Q: The target is the CRISPR-associated endoribonuclease Cas2 from Clostridiaceae.

Target sequence: MIKGIVAYDITNNRYRNRLSKILENYAQRVQYSLFEFELPQDVHNKMLQDIEKLYRSYITYAYNAGNVDELTKSIRIYYMCEGCINKRLIYDYGKGDKKDKFII

Starting nanobody sequence: QVQLQESGGGLVQPGGSLRLSCTASESIRNMIAIGWYRQISGKERELVARIIIELDTIDYSDSVKGRFTITRDNTKNTVYLQMNSLKRGDTAVYYCNALYVEGFTVSEIWGQGTQVTVSS

Predicted structure:
């Protein structure tokens, strides 16, 4: 299993929503622009292909429209070992959902 | 790293023609866009002509429409700017420019520039 997070700062609503929709097929949203994933190798490779295709489309759109600010927006993917992700700390109001609990 | 090599600049009389070439060190087919900008002395760089490879579209500035034609040869990784009916106002340094994406990184690359001088 390949584990990590996807973080992004895309400000264009249409492309941000498209990216979010892609990521919901692969990962769980944990904050506005932050998703956590835990995937088999082949599914992870598919997620990367889908994200790269969207990013290329976004840059093409931004460039064609002359939107210089949008050309500076990025998508970041950070990988974590299994032991490291299991030690994560979550500070929230304590409302449970299917994945969240306090980890101290 | 992608590199762009320009050629074809020079001195020409009004009404004359020049053809600029820009050869890329990597495949043009994989770029987002490639084209030509110019810097007229005392002004900012301005778009002359570009091919948006992903969209298979061409943009020209209004000042060159009907006089300049951009084309590409993917087998030679080369983009051409045919400049006809040149005017003194076309005197500038002409720069090749390319935009490409590697993974999640945007790269913009400029050539060194080639001088075009339209003078009698």
């Amino acid at each position: 299993m390949i584990k990590g997070i996807v973080a992004y700062d895309i400000t264009n609503n249409r492309y941000r929503n498209r990216l979010s929709k892609i990521l919901e097929n692969y990962a769980q949203r944990v904050q506005y622009s932050l998703f956590e994933f835990e995937l088999p190798q082949d599914v992870h490779n598919k997620m990367l292909q889908d994200i790269e295709k969207l990013y290329r489309s976004y840059i093409t759109y931004a460039y064609n429209a002359g939107n210089v600010d949008e050309l500076t927006k990025s998508i970041r993917i950070y990988y974590m070992c299994e032991g490291c992700i299991n030690k994560r700390l979550i500070y929230d109001y304590g409302k449970g959902d299917k994945k969240d609990k306090f980890i101290i | 790293q992608v590199q762009l090599q320009e050629s074809g600049g020079g001195l020409v009389q009004p009404g004359g023609s020049l053809r600029l070439s820009c050869t890329a060190s990597e495949s043009i087919r994989n770029m987002i866009a490639i084209g030509w900008y110019r810097q007229i002395s005392g002004k900012e760089r301005e778009l002359v002509a570009r091919i948006i490879i992903e969209l298979d579209t061409i943009d020209y500035s209004d000042s060159v429409k009907g006089r300049f034609t951009i084309t590409r040869d993917n087998t030679k990784n080369t983009v051409y700017l045919q400049m006809n009916s040149l005017k003194r106002g076309d005197t500038a340094v002409y720069y090749c420019n390319a935009l490409y994406v590697e993974g999640f990184t945007v790269s913009e690359i400029w050539g060194q520039g080639t001088q075009v001088t339209v003078s009698s």

A: All structures and binding effects here are computed predictions that experiments would still have to confirm.

Q: Numbering sequentially along each chain, what does N30E in the binder's CDR1 do? N30 makes a backbone hydrogen bond to target R56.

A: The candidate is level with the start by the score, so the start remains the running best. Glutamate keeps the bond, which probably depends little on the side chain.

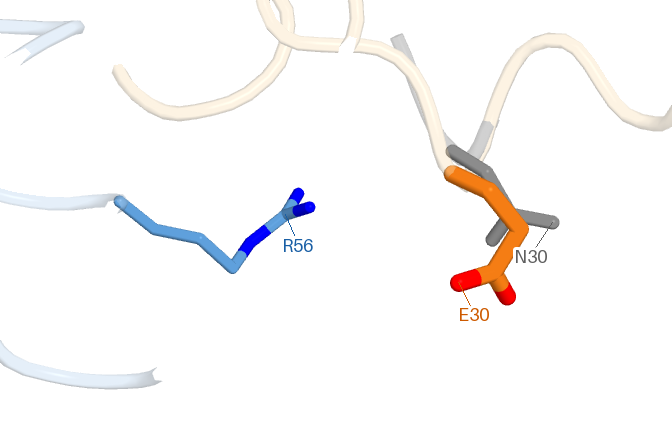
N30E beside target R56, with the old side chain gray, the new one orange and the target's residues blue. Here and below, any dashes link polar atoms that lie close in one sampled model; the discussion ignores those that don't recur across predictions.

Q: In CDR2, I52 rests against target N64. What about I52S?

A: It is far inferior by the score and is dropped. No reliable binding pose emerges, perhaps because serine is too small and polar to replace isoleucine's packing.

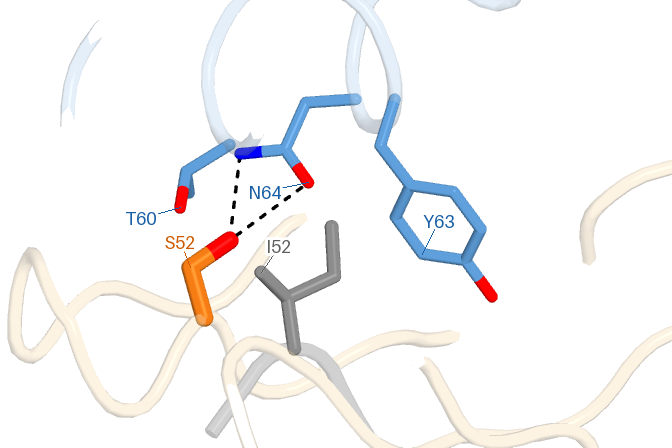
I52S with target T60, Y63 and N64.

Q: And I32V/G103S? I32 in CDR1 lies against target R56 and T60, while G103 in CDR3 grazes target Y55.

A: The pair is computed to be neutral and is not kept. Valine meets target I59, T60 and Y63, serine finds no lasting contact, and binder E54 trades its salt bridge to target R56 for a hydrogen bond to target S57. These shifts may cancel out.

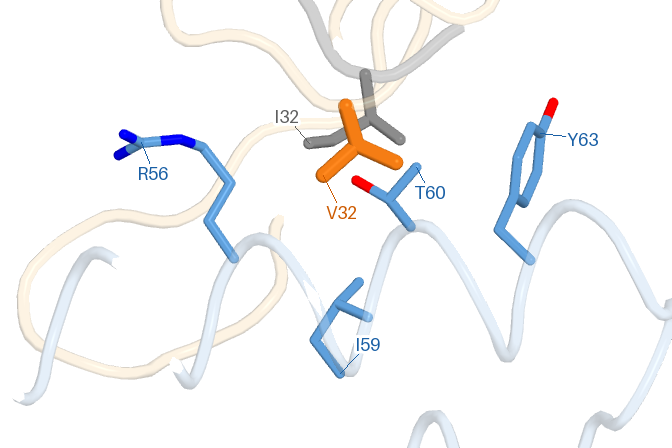
I32V with target R56, I59, T60 and Y63.

Q: I32T/F104H changes I32 along with CDR3's F104, which contacts target I51, E52, Y55 and I77. How does it fare?

A: By the model, it is much less likely to bind, and it cannot be placed with confidence. Both edits make hydrophobic contacts more polar, a plausible cause, but neither can be blamed alone.

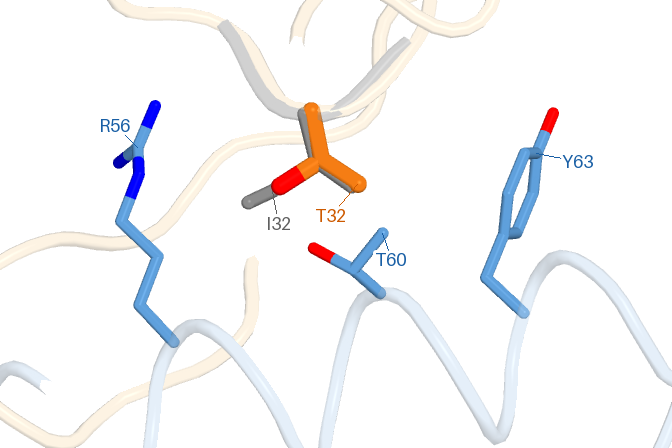
I32T, laid onto the earlier design's pose, with target R56, T60 and Y63.

Q: What about I32H alone, at that contact with target R56 and T60?

A: It is computed to be strongly unfavorable. The pose is uncertain, though a polar ring may fit poorly where a branched aliphatic side chain meets the target's helix.

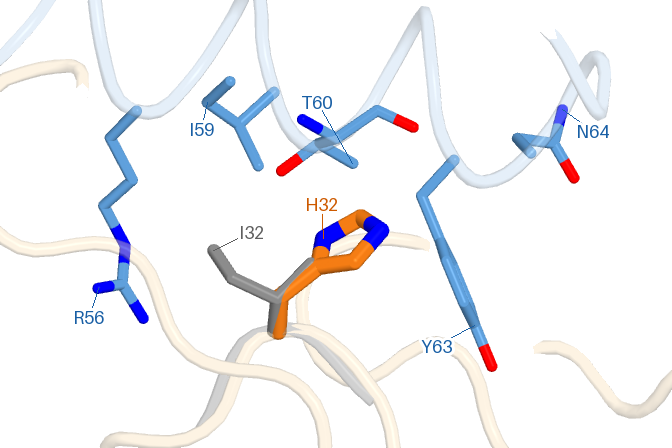
I32H with target R56, I59, T60, Y63 and N64.

Q: How does F104V do, replacing the ring that lies against target I51, E52, Y55 and I77?

A: By the score it is far inferior, so the start still stands. Valine only brushes target E52, and binder V101 loses target Y55. It seems too short to reach into this largely hydrophobic patch.

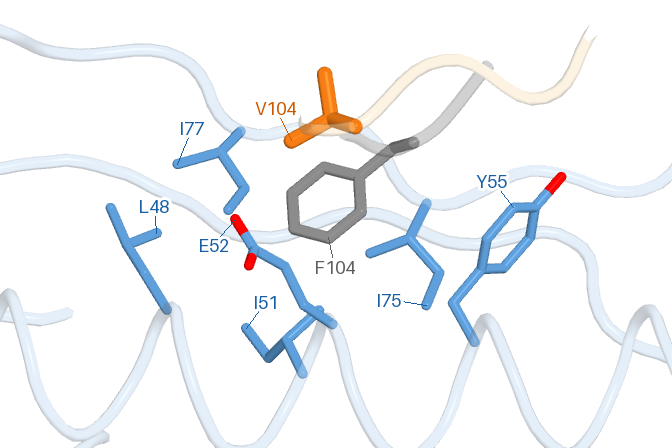
F104V with target I51, E52, Y55 and I77.

Q: In CDR3, T105 skims target Y55, and V106 sits against target Y55 and I59. What does T105R/V106A do?

A: This candidate is superior by the score and becomes the running best. Arginine still only skims Y55, while alanine keeps I59 and gains a backbone hydrogen bond to Y55. The smaller side chain may let the backbone approach, though the two edits' contributions are not separated.

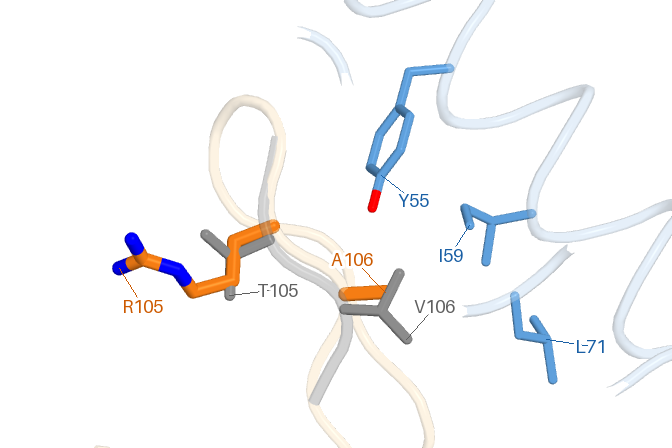
T105R/V106A with target Y55, I59 and L71.

Q: With that pair carried forward, binder F104 touches target L48, I51, E52 and I77. What happens with F104G?

A: The edit is computed to be unfavorable and is discarded. Glycine manages only a faint contact with target Y55, presumably leaving the hydrophobic patch unfilled.

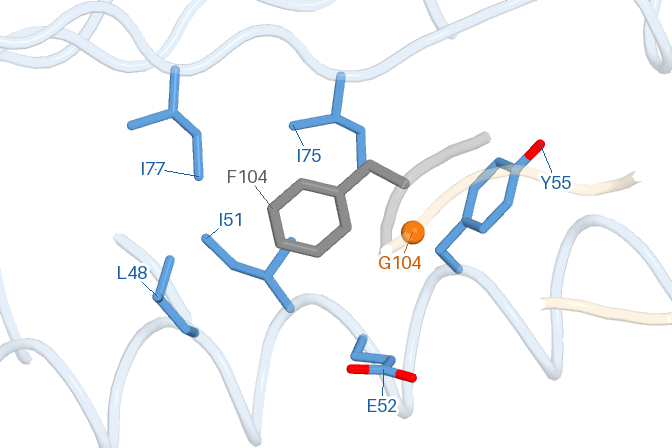
F104G with target L48, I51, E52, Y55 and I77.

Q: Binder I52 now lies against target Y63 and N64. How about I52E?

A: The model makes this candidate much less likely to bind and gives it no dependable pose. Burying a charge at a nonpolar contact is probably costly.

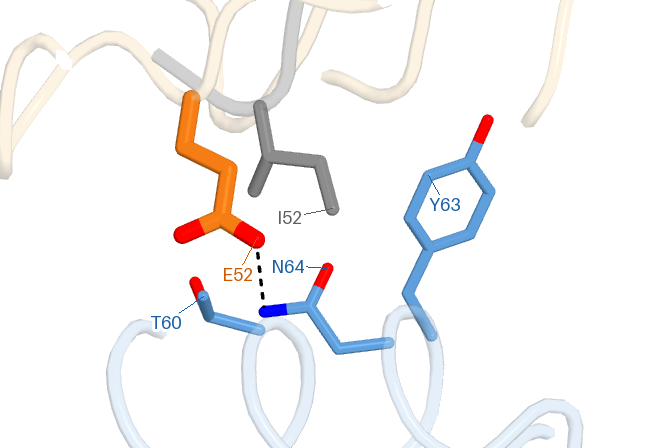
I52E with target T60, Y63 and N64.

Q: What does N30E do on the current running best, where N30 still has its backbone bond to target R56?

A: Again it is computed to be neutral, and N30 stays. The bond persists, and glutamate forms no salt bridge with the arginine, which may be why the charge adds nothing.

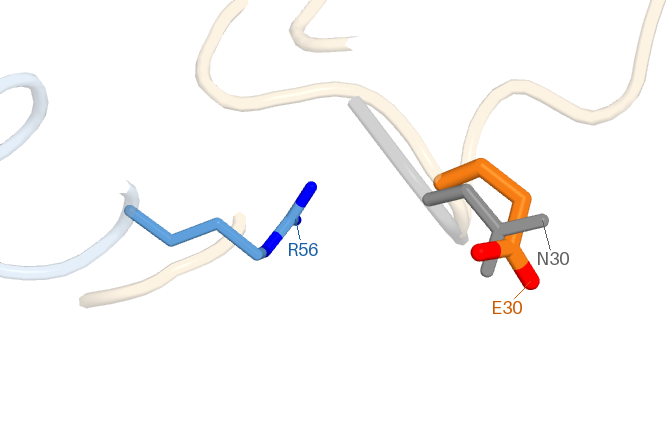
N30E next to target R56.

Q: Its CDR1 neighbor M31 hardly reaches target R56. What comes of M31W?

A: The score is about the same, so methionine stays. Tryptophan also just grazes R56, suggesting that this position lies at the rim of the interface.

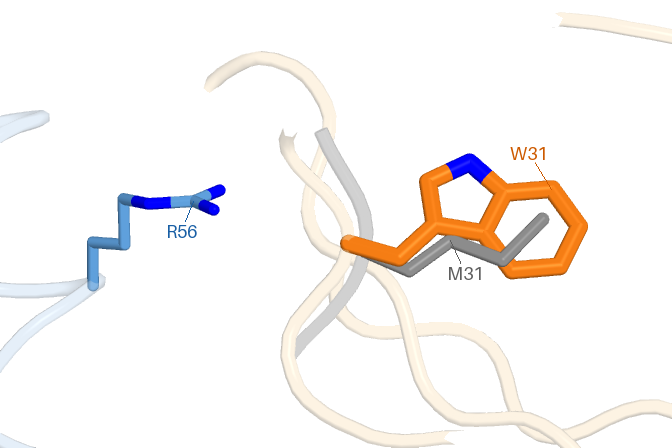
M31W next to target R56.

Q: And I52N, at the binder's contact with target Y63 and N64?

A: It is inferior by the score. Asparagine scarcely touches N64, and binder L55 loses that target residue too, although binder N97 gains a hydrogen bond to target Y63. Together with serine and glutamate, this suggests that position 52 needs hydrophobic bulk.

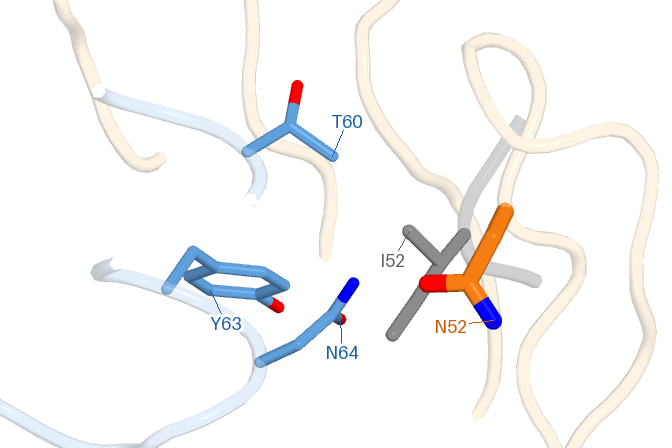
I52N with target T60, Y63 and N64.

Q: What about I32M/F104M? Binder I32 meets target R56 and T60, and binder F104 meets target L48, I51, E52 and I77.

A: The combination is computed to be highly unfavorable, with no trustworthy pose. Methionine is hydrophobic, so shape or flexibility may be the problem, at either position or both.

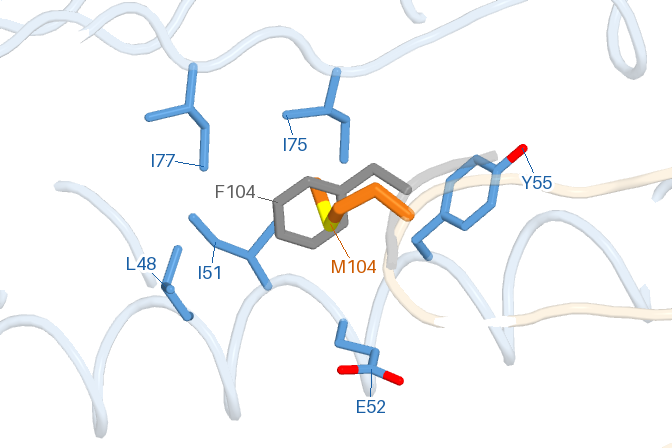
F104M with target L48, I51, E52 and I77.

Q: R50 in CDR2 lies against target Y63 and hydrogen-bonds to it. How does R50N compare?

A: It is about as likely to bind, by the model, and is not adopted. Asparagine keeps a hydrogen bond but loses the packing. Binder F104 gains packing and a backbone hydrogen bond with target I75, while binder E54 loses its salt bridge to target R56, so the changes may balance.

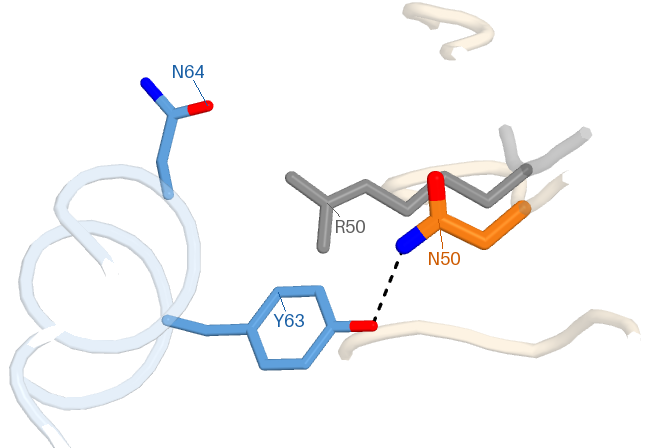
R50N with target Y63 and N64.

Q: A33 in CDR1 also touches target Y63. What does A33I do?

A: By the score, it is far inferior. Isoleucine still touches Y63, but binder I52 no longer does, and binder M31 gains a backbone bond to target R56. Crowding is possible, though the contacts do not clearly explain so large a drop.

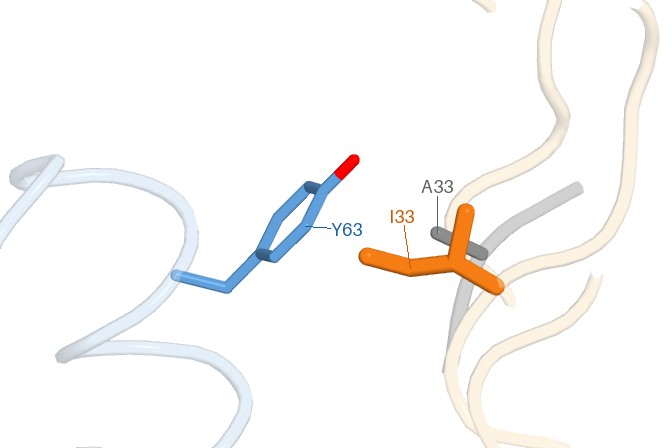
A33I next to target Y63.

Q: How does F104L fare, where phenylalanine contacts target L48, I51, E52 and I77?

A: The candidate is more likely to bind, by the model, and becomes the running best. Leucine gives up L48, keeps the others and adds target Y55 and I75. Its branched tip reaches farther than valine's and may fit between the target's helix and strand better than a flat ring.

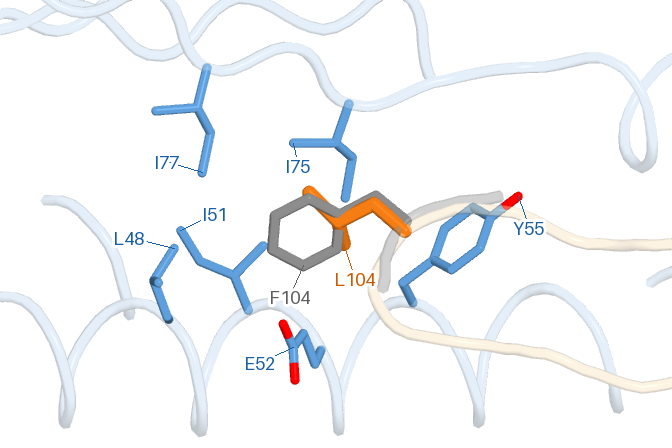
F104L with target L48, I51, E52, Y55, I75 and I77.

Q: With leucine in place, what about I32Q, at the binder's contact with target R56 and T60?

A: It is computed to be very unfavorable and yields no convincing pose. As with histidine, a polar side chain seems a poor substitute for compact hydrophobic packing.

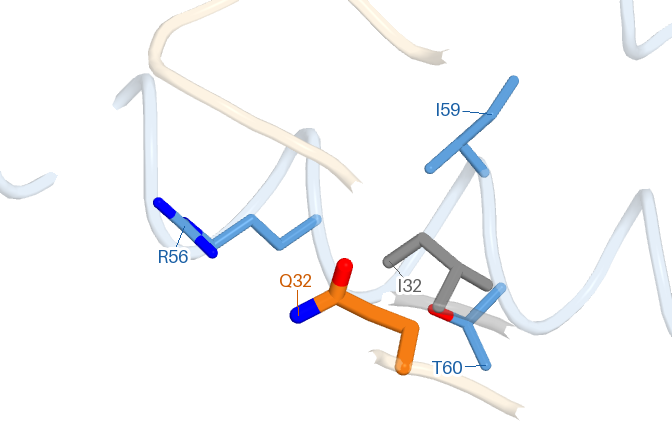
I32Q with target R56, I59 and T60.

Q: Binder A106 now rests on target Y55 and I59, with its backbone bonded to Y55. What happens with A106I?

A: The result is far inferior by the score, so alanine stays. Isoleucine keeps I59 but loses both the bond and the packing with Y55. That supports the idea that a small residue lets this backbone come close.

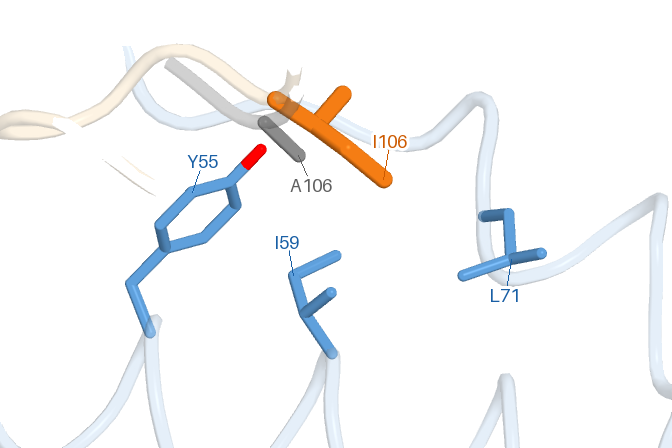
A106I with target Y55, I59 and L71.

Q: E108 in CDR3 has no stable contact with the target. What does E108M do?

A: It is computed to be favorable and joins the running best. Methionine settles against target Y63, and the binder's framework residue Y37 gains a hydrogen bond to the same tyrosine. A flexible nonpolar chain probably suits that ring better than a carboxylate does.

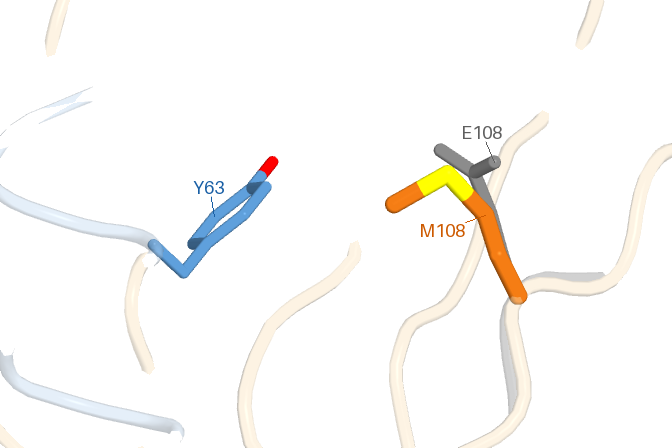
E108M next to target Y63.

Q: Which design is best overall?

A: The one carrying F104L/T105R/V106A/E108M. It is far superior to the start by the score, and its interface is predicted with confidence.

Final sequence: QVQLQESGGGLVQPGGSLRLSCTASESIRNMIAIGWYRQISGKERELVARIIIELDTIDYSDSVKGRFTITRDNTKNTVYLQMNSLKRGDTAVYYCNALYVEGLRASMIWGQGTQVTVSS

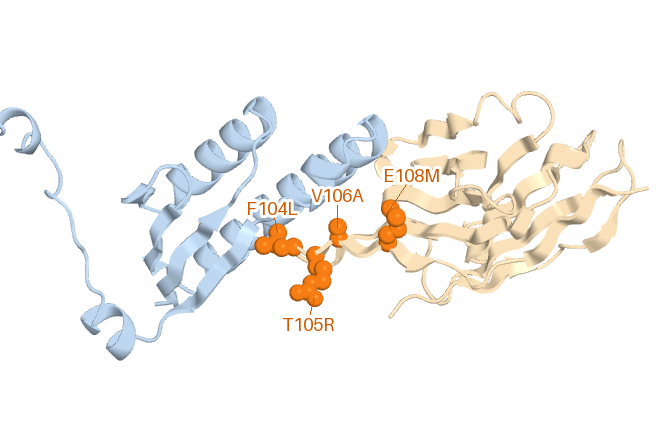
The whole final complex, with the target pale blue, the binder pale orange and the side chains that differ from the start as orange spheres.

Q: What does this target want from a binder?

A: The predictions favor closely fitted hydrophobic side chains along the target's helical surface from I51 to N64. In CDR3, they favor leucine at 104 to fill the patch formed by target I51, Y55, I75 and I77. They also favor alanine at 106, introduced alongside R105, with its backbone bonded to target Y55 and binder V101 packing nearby.

Target Y63 is the other hub, surrounded by binder A33, R50, I52, L99 and M108 and hydrogen-bonded to binder Y37. Here the model prefers a small residue at 33 and nonpolar ones at 52 and 108. Near target R56 and T60, it favors isoleucine or possibly valine at binder position 32, beside the salt bridge from binder E54 to R56. Binder positions 30, 31 and 50 tolerate the edits tried, without gain.

The predictions argue against polar or charged residues at binder positions 32 and 52, added bulk at 33 and 106, and side chains too short to reach the target at 104.